# Designing a minibinder for a bacterial DUF6855 domain-containing protein

Target sequence: MIQKLYTPSKRKTFHFGFSLDDEFITITTEKGYEHQYLKRALEDLYLWLWEEKQGGWVFLGSTGEENTPQPETVEAWARAKENPIGGFYGITAGRKGRFSSYIPSILEFQGFAEIENKSQNIRMRALSA

Starting minibinder: MTLEELERMLAELRRRLDAIERRLEAARGRLGPEYERFMKRLERLQSILAFVAYAANGRYSESSARFAERLGKLIDRFEEIVERQ

Backbone model:
């Protein structure tokens, strides 16, 4: 099943789907670029937002893999040594970053997170099921 | 592990959370201000369980099994805490 979503900024769209083995999320951007992330990122992010952030707001901090993300952002967590997989959830060579441009929108679409879009400071929090 | 086994695991996790809820409700007077803290933690675990069930979507996957096992460990720790109150 393929779904079309807006990025958290609402400036762009992307399509996402799950791999046949249910282990990866494939993102296709408007320009046709493909990113892949480990599917477990959805569970791991949701747990982190609840267990470590207590359901509080967390800034997204999206940036490419070549840039250092701001501390304490979703982007920083998604590539941190301390996260459950010990590194980047993104697995596409040269496109391992920008996790927080896509994955938060998927959690929001699923009904498990809320994204607040202020022009420069996009943030998210876990929602109760 | 099979889909049936995963579904049984999720059902057991639900029963454990329900039991914790009843225990907290029965202990509300004794717990005082701590009651709300425990109920908030219970709500988080219930939400995680709902998410695991949603993510499984009636299908077995290793990802869903690993997630259910992690939730089970969180519940183990919470049961321990509640039992010591």

All structures and binding effects described here come from computation, not from measurement.

1. How does changing the binder's Ser47 to Asn and Arg59 to Asn affect affinity for the target? It probably lowers it. Ser47, on helix 2, rests against target Ser128 and hydrogen-bonds to the backbone of Ala129, while Arg59, in a loop, forms a salt bridge with target Asp22. The variant has no reliable bound structure. Asn cannot supply that salt bridge, but this round cannot separate the two substitutions. The starting design remains the current lead.

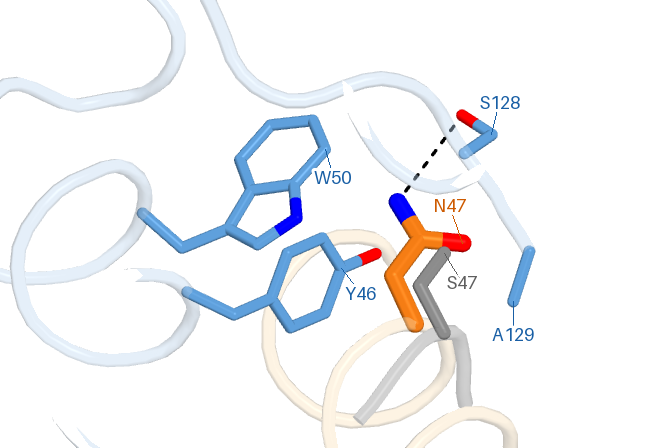
Ser47 to Asn near target Tyr46, Trp50, Ser128 and Ala129, with the old side chain gray, the new one orange and target residues blue. Throughout, dashed lines are the polar contacts of just the one model drawn; the text counts only contacts that most of the models share.

2. If I change Phe67 to Leu, does predicted binding go down? Yes, it drops. Phe67, on helix 3, lies against target Glu43 and Leu47. Leu is also hydrophobic, but its branched shape may suit this spot less well than a flat ring. The variant cannot be placed on the target with confidence, so Phe stays.

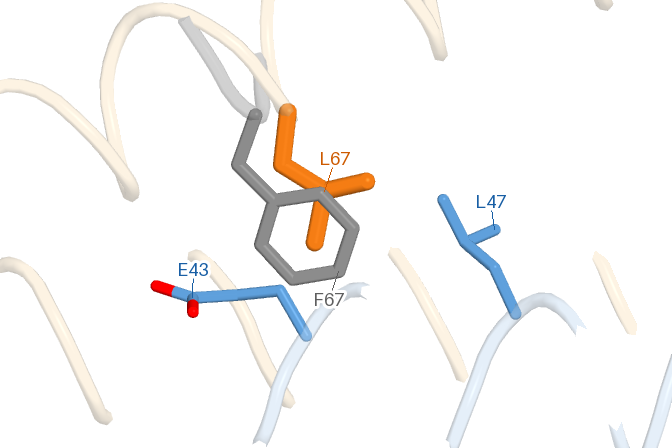
Phe67 to Leu, overlaid on the earlier pose, beside target Glu43 and Leu47.

3. Up, down or flat: expected binding after Tyr54 to Trp? Down. Tyr54, on helix 2, presses against target Gln110 and Phe112. With Trp, no dependable complex emerges, perhaps because the double ring is too bulky here. Tyr is kept.

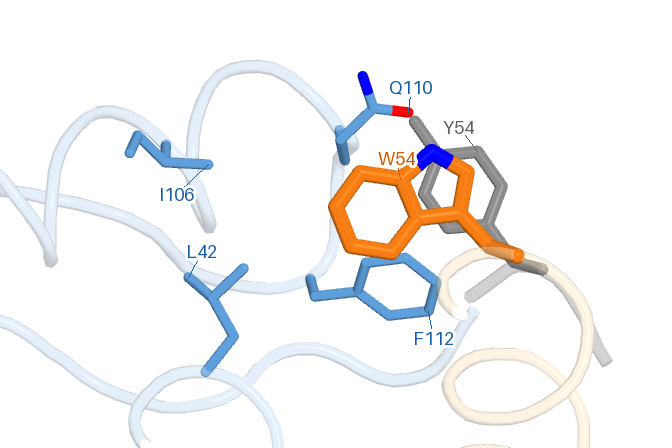
Tyr54 to Trp near target Leu42, Ile106, Gln110 and Phe112.

4. Is Ser47 to Asn, on its own, predicted to be deleterious to binding? Yes, and the binding mode again becomes uncertain. The short hydroxyl side chain of Ser may reach the backbone of target Ala129 in a way the longer amide cannot. This substitution is enough to cause a loss, so the effect of Arg59 to Asn remains unknown. Ser stays.

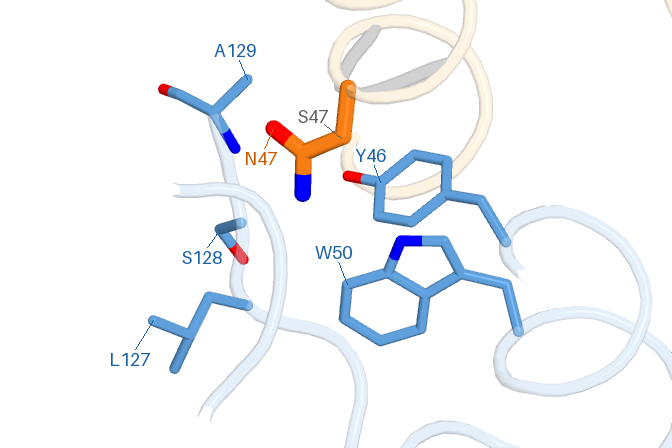
Ser47 to Asn, overlaid on the earlier pose, near target Tyr46, Trp50, Leu127, Ser128 and Ala129.

5. What does Phe51 to Tyr do to affinity? It probably raises it a great deal. Phe51, on helix 2, nestles among target Leu42, Glu43, Tyr46, Leu107 and Phe112. Tyr keeps all these neighbors and also touches and hydrogen-bonds to target Gln110. The likely advantage is that the ring still fills a largely hydrophobic pocket while the added hydroxyl finds a polar partner. This variant becomes the current lead.

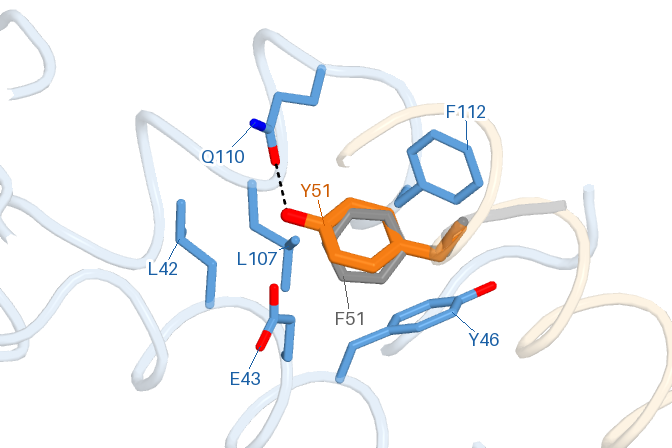
Phe51 to Tyr among target Leu42, Glu43, Tyr46, Leu107, Gln110 and Phe112.

6. If I introduce Phe67 to Leu alongside Tyr51, does modelled binding fall? Yes, sharply. Leu touches target Glu43 and Leu47 just as Phe does, but elsewhere the binder's Tyr51 stops packing against target Gln110. Leu may shift how the helices sit, although the contacts at position 67 do not explain the loss. The current lead stands.

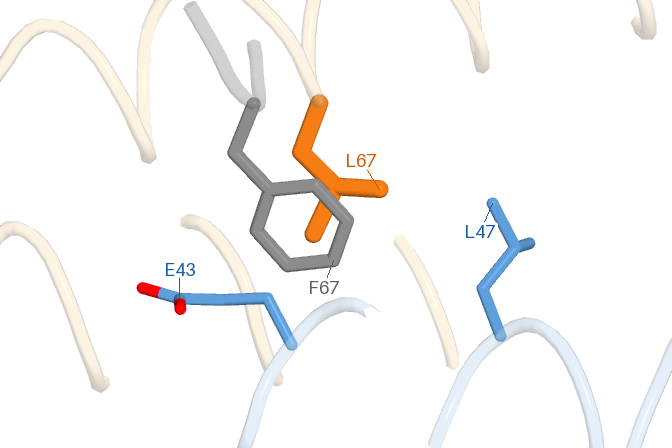
Phe67 to Leu beside target Glu43 and Leu47.

7. Is predicted binding up, down or flat after Tyr51 to Trp together with Ala55 to Gln? Far down, with no trustworthy bound structure. Trp lacks the hydroxyl that Tyr51 can offer target Gln110 and may overfill the pocket. Ala55, on helix 2, only grazes target Lys39 and Glu43, and Gln adds a longer polar group there. Either substitution could be responsible, and neither is kept.

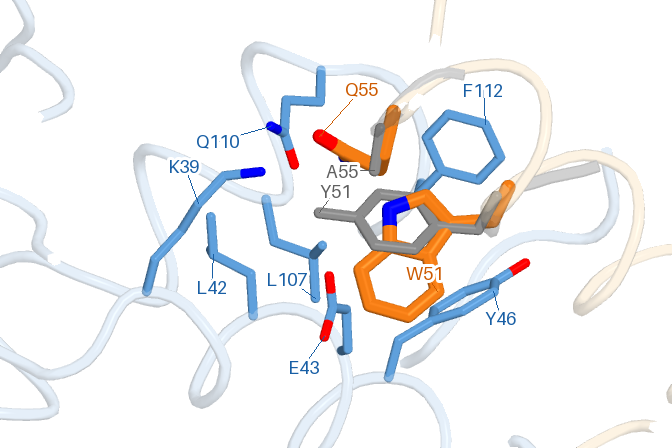
Tyr51 to Trp and Ala55 to Gln, overlaid on the earlier pose, near target Lys39, Leu42, Glu43, Tyr46, Leu107, Gln110 and Phe112.

8. Is Ser63 to Arg expected to harm binding? Yes, severely. Ser63, on helix 3, hydrogen-bonds to target Glu43, whereas the Arg variant finds no convincing position on the target. Arg could in principle pair with Glu43, but it probably needs too much room and brings positive charge near target Lys39 and Arg40. Ser remains.

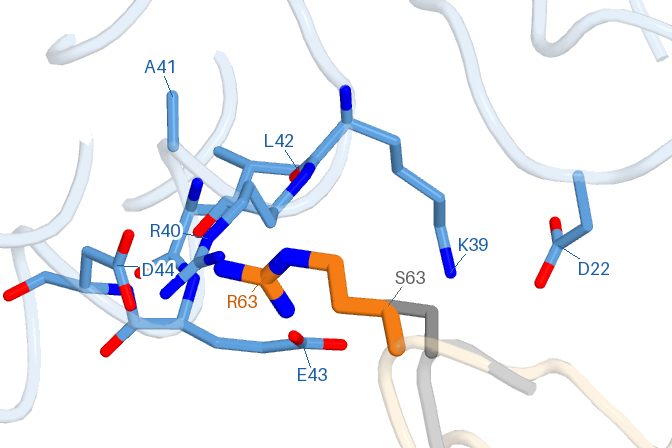
Ser63 to Arg, overlaid on the earlier pose, near target Asp22, Lys39, Arg40, Glu43 and Asp44.

9. How does Arg66 to Glu change affinity? It probably raises it. Arg66, on helix 3, sits close to the like charge of target Arg40, and Glu replaces that repulsion with a salt bridge. The binder's Ser63 loses its hydrogen bond to target Glu43, but the better charge match appears to outweigh this. Glu66 joins the current lead.

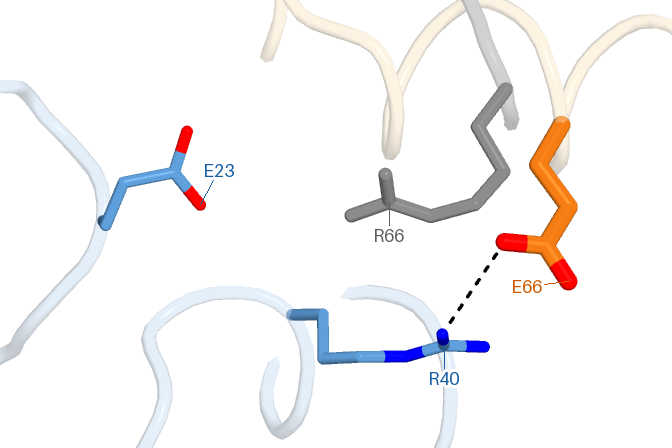
Arg66 to Glu near target Glu23 and Arg40.

10. If I change Met9 to Leu and Ala55 to Met, does computed binding go down? No, it goes up. Position 9, on helix 1, has no lasting contact with the target before or after. Ala55 now touches only target Glu43, whereas the long, flexible Met also reaches Lys39 and Leu42. That extra packing is the likelier cause, though neither substitution is tested alone. Both are carried forward.

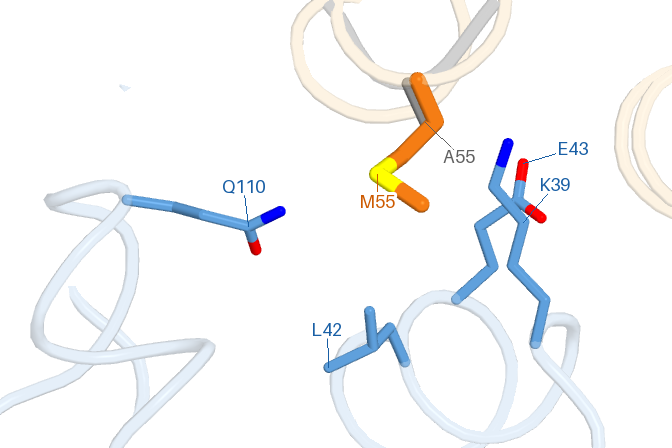
Ala55 to Met near target Lys39, Leu42, Glu43 and Gln110.

11. Up, down or flat: expected binding after Arg44 to Leu with Ser64 to Tyr? Steeply down. Arg44, on helix 2, lies along target Trp50 and Gln54, and the shorter Leu keeps only Trp50. Ser64, on helix 3, just brushes target Glu43, while Tyr hydrogen-bonds to target Asp22 and Lys39. Despite those new bonds, lost reach at position 44 or added bulk at 64 may be costly. The pair is dropped with the cause unresolved.

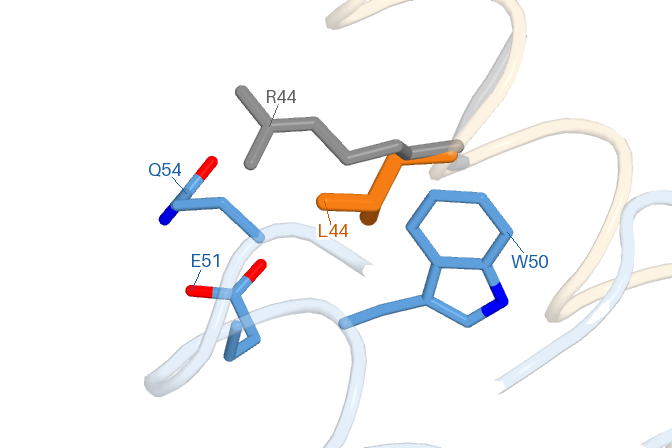
Arg44 to Leu near target Trp50, Glu51 and Gln54.

12. Is Met55 to Asp deleterious to predicted binding? Yes, strongly, and the complex is no longer modelled with confidence. Met55 covers target Lys39, Leu42 and Glu43. Asp probably gives up that nonpolar packing and puts a negative charge beside Glu43, which nearby Lys39 does not seem to offset. Met stays.

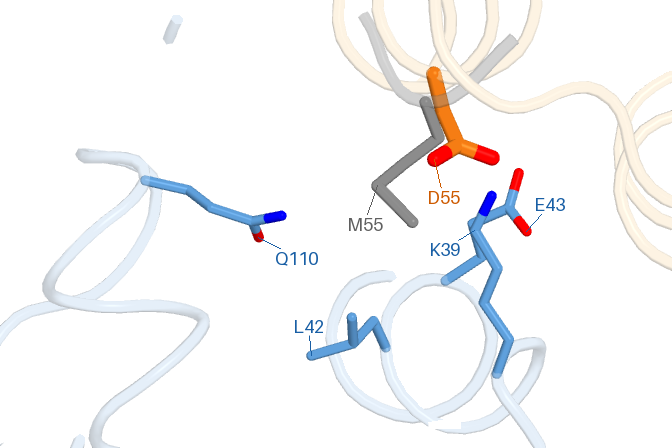
Met55 to Asp, overlaid on the earlier pose, near target Lys39, Leu42, Glu43 and Gln110.

13. What effect does changing the binder's Leu42 to Ala have on affinity? It probably leaves it about the same. Neither side chain at this helix 2 position makes steady contact with the target. The binder's neighboring Glu43 loses its hydrogen bond and packing with target Ser128, apparently at little cost. The current lead keeps Leu.

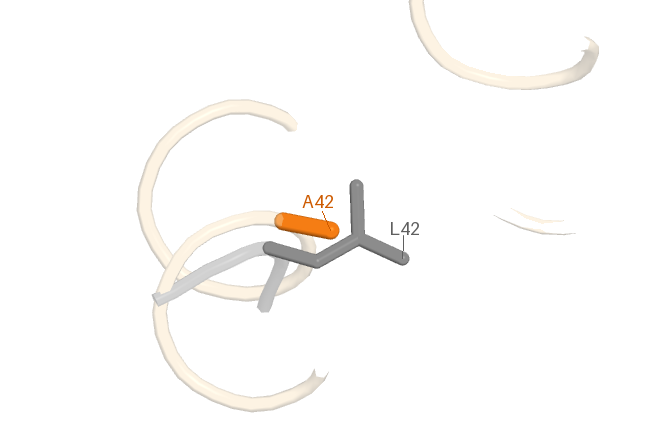
Leu42 to Ala on the binder, with no target residue close enough to be drawn.

14. If I introduce Glu66 to Asp, does modelled binding weaken? No, it holds roughly steady. The shorter Asp still forms the salt bridge with target Arg40, suggesting that charge matters more than length here. Glu is retained.

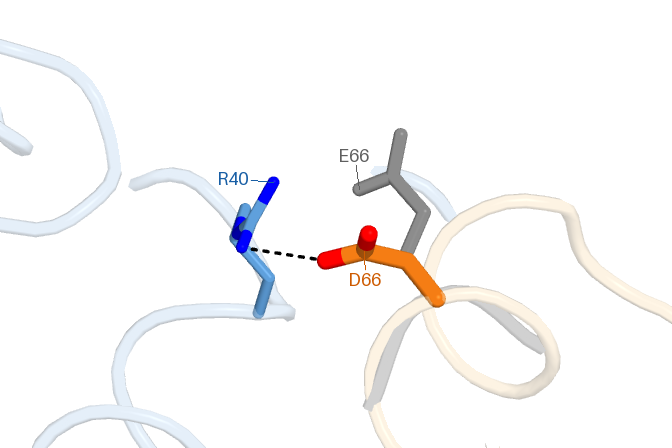
Glu66 to Asp beside target Arg40.

15. Does predicted binding move up, move down or stay flat after Phe67 to Ala? Up. Ala keeps the contact with target Glu43 and gives up Leu47, while the binder's Ser47 gains packing against target Tyr46. A very small side chain may let the helices settle more closely. Since Leu fares worse than Phe in earlier designs, size alone cannot be the explanation, and shape or the intervening substitutions may matter too. Ala67 enters the current lead.

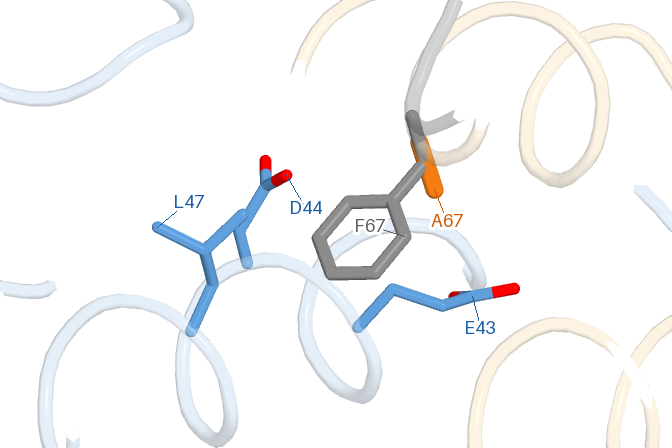
Phe67 to Ala near target Glu43, Asp44 and Leu47.

16. Is changing the binder's Glu43 to His expected to be deleterious? No, it is about neutral. Glu43, on helix 2, hydrogen-bonds to target Ser128, whereas His has no stable target contact. Elsewhere, the binder's Ser61 comes to rest against target Asp22. As in round 13, the bond to Ser128 looks dispensable. The current lead is unchanged.

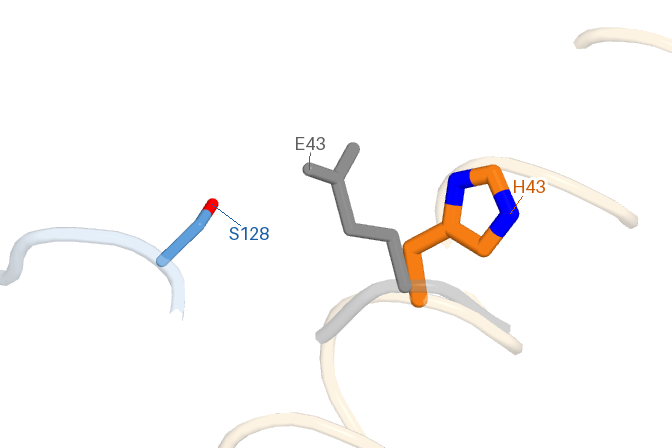
The binder's Glu43 to His near target Ser128.

17. How does Ser63 to Tyr alter affinity? It probably lowers it greatly. Ser63 now rests against target Arg40. Tyr touches target Lys39, Arg40 and Glu43 and hydrogen-bonds to Lys39, but the binder's Ala67 loses its contact with target Glu43. Together with the Arg result, this suggests that a large side chain here props helix 3 away from its preferred position. Ser is kept.

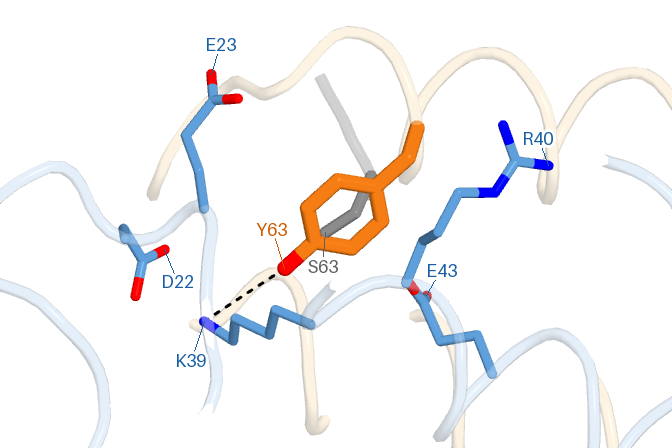
Ser63 to Tyr near target Asp22, Glu23, Lys39, Arg40 and Glu43.

The best design overall comes from round 15 and carries Met9 to Leu, Phe51 to Tyr, Ala55 to Met, Arg66 to Glu and Phe67 to Ala. It is predicted to bind far better than the starting design, through a confidently modelled interface.

Final minibinder: MTLEELERLLAELRRRLDAIERRLEAARGRLGPEYERFMKRLERLQSILAYVAYMANGRYSESSAEAAERLGKLIDRFEEIVERQ

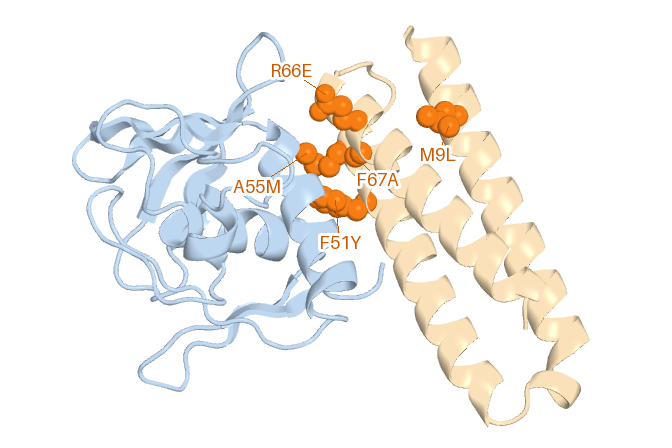
The whole final complex, with the target pale blue, the binder pale orange and side chains that differ from the start as orange spheres.

What does this target want from a binder? On helix 2, the predictions favor Tyr51 above all, with its ring in the pocket of target Leu42, Tyr46, Leu107 and Phe112 and a hydrogen bond to Gln110. They also favor the binder's Tyr54 over Trp, a small Ser47 by the backbone of target Ala129, and probably a long nonpolar Met55. On helix 3, they favor an acidic residue at 66 facing target Arg40, Ser at 63 and Ala at 67.

The final model also has the binder's Arg44, Ile48 and Leu74 covering the patch around target Leu47 and Trp50. Salt bridges run from its Arg41, Arg59 and Arg70 to target Glu51, Asp22 and Asp44, respectively, though none of these six binder positions is tested alone.

The predictions argue against Asn at 47, Asp at 55, bulk at 63, positive charge at 66 and Leu at 67, while binder positions 42 and 43 appear tolerant. New contacts alone do not ensure better predicted binding, and they seem most useful when the surrounding fit is preserved.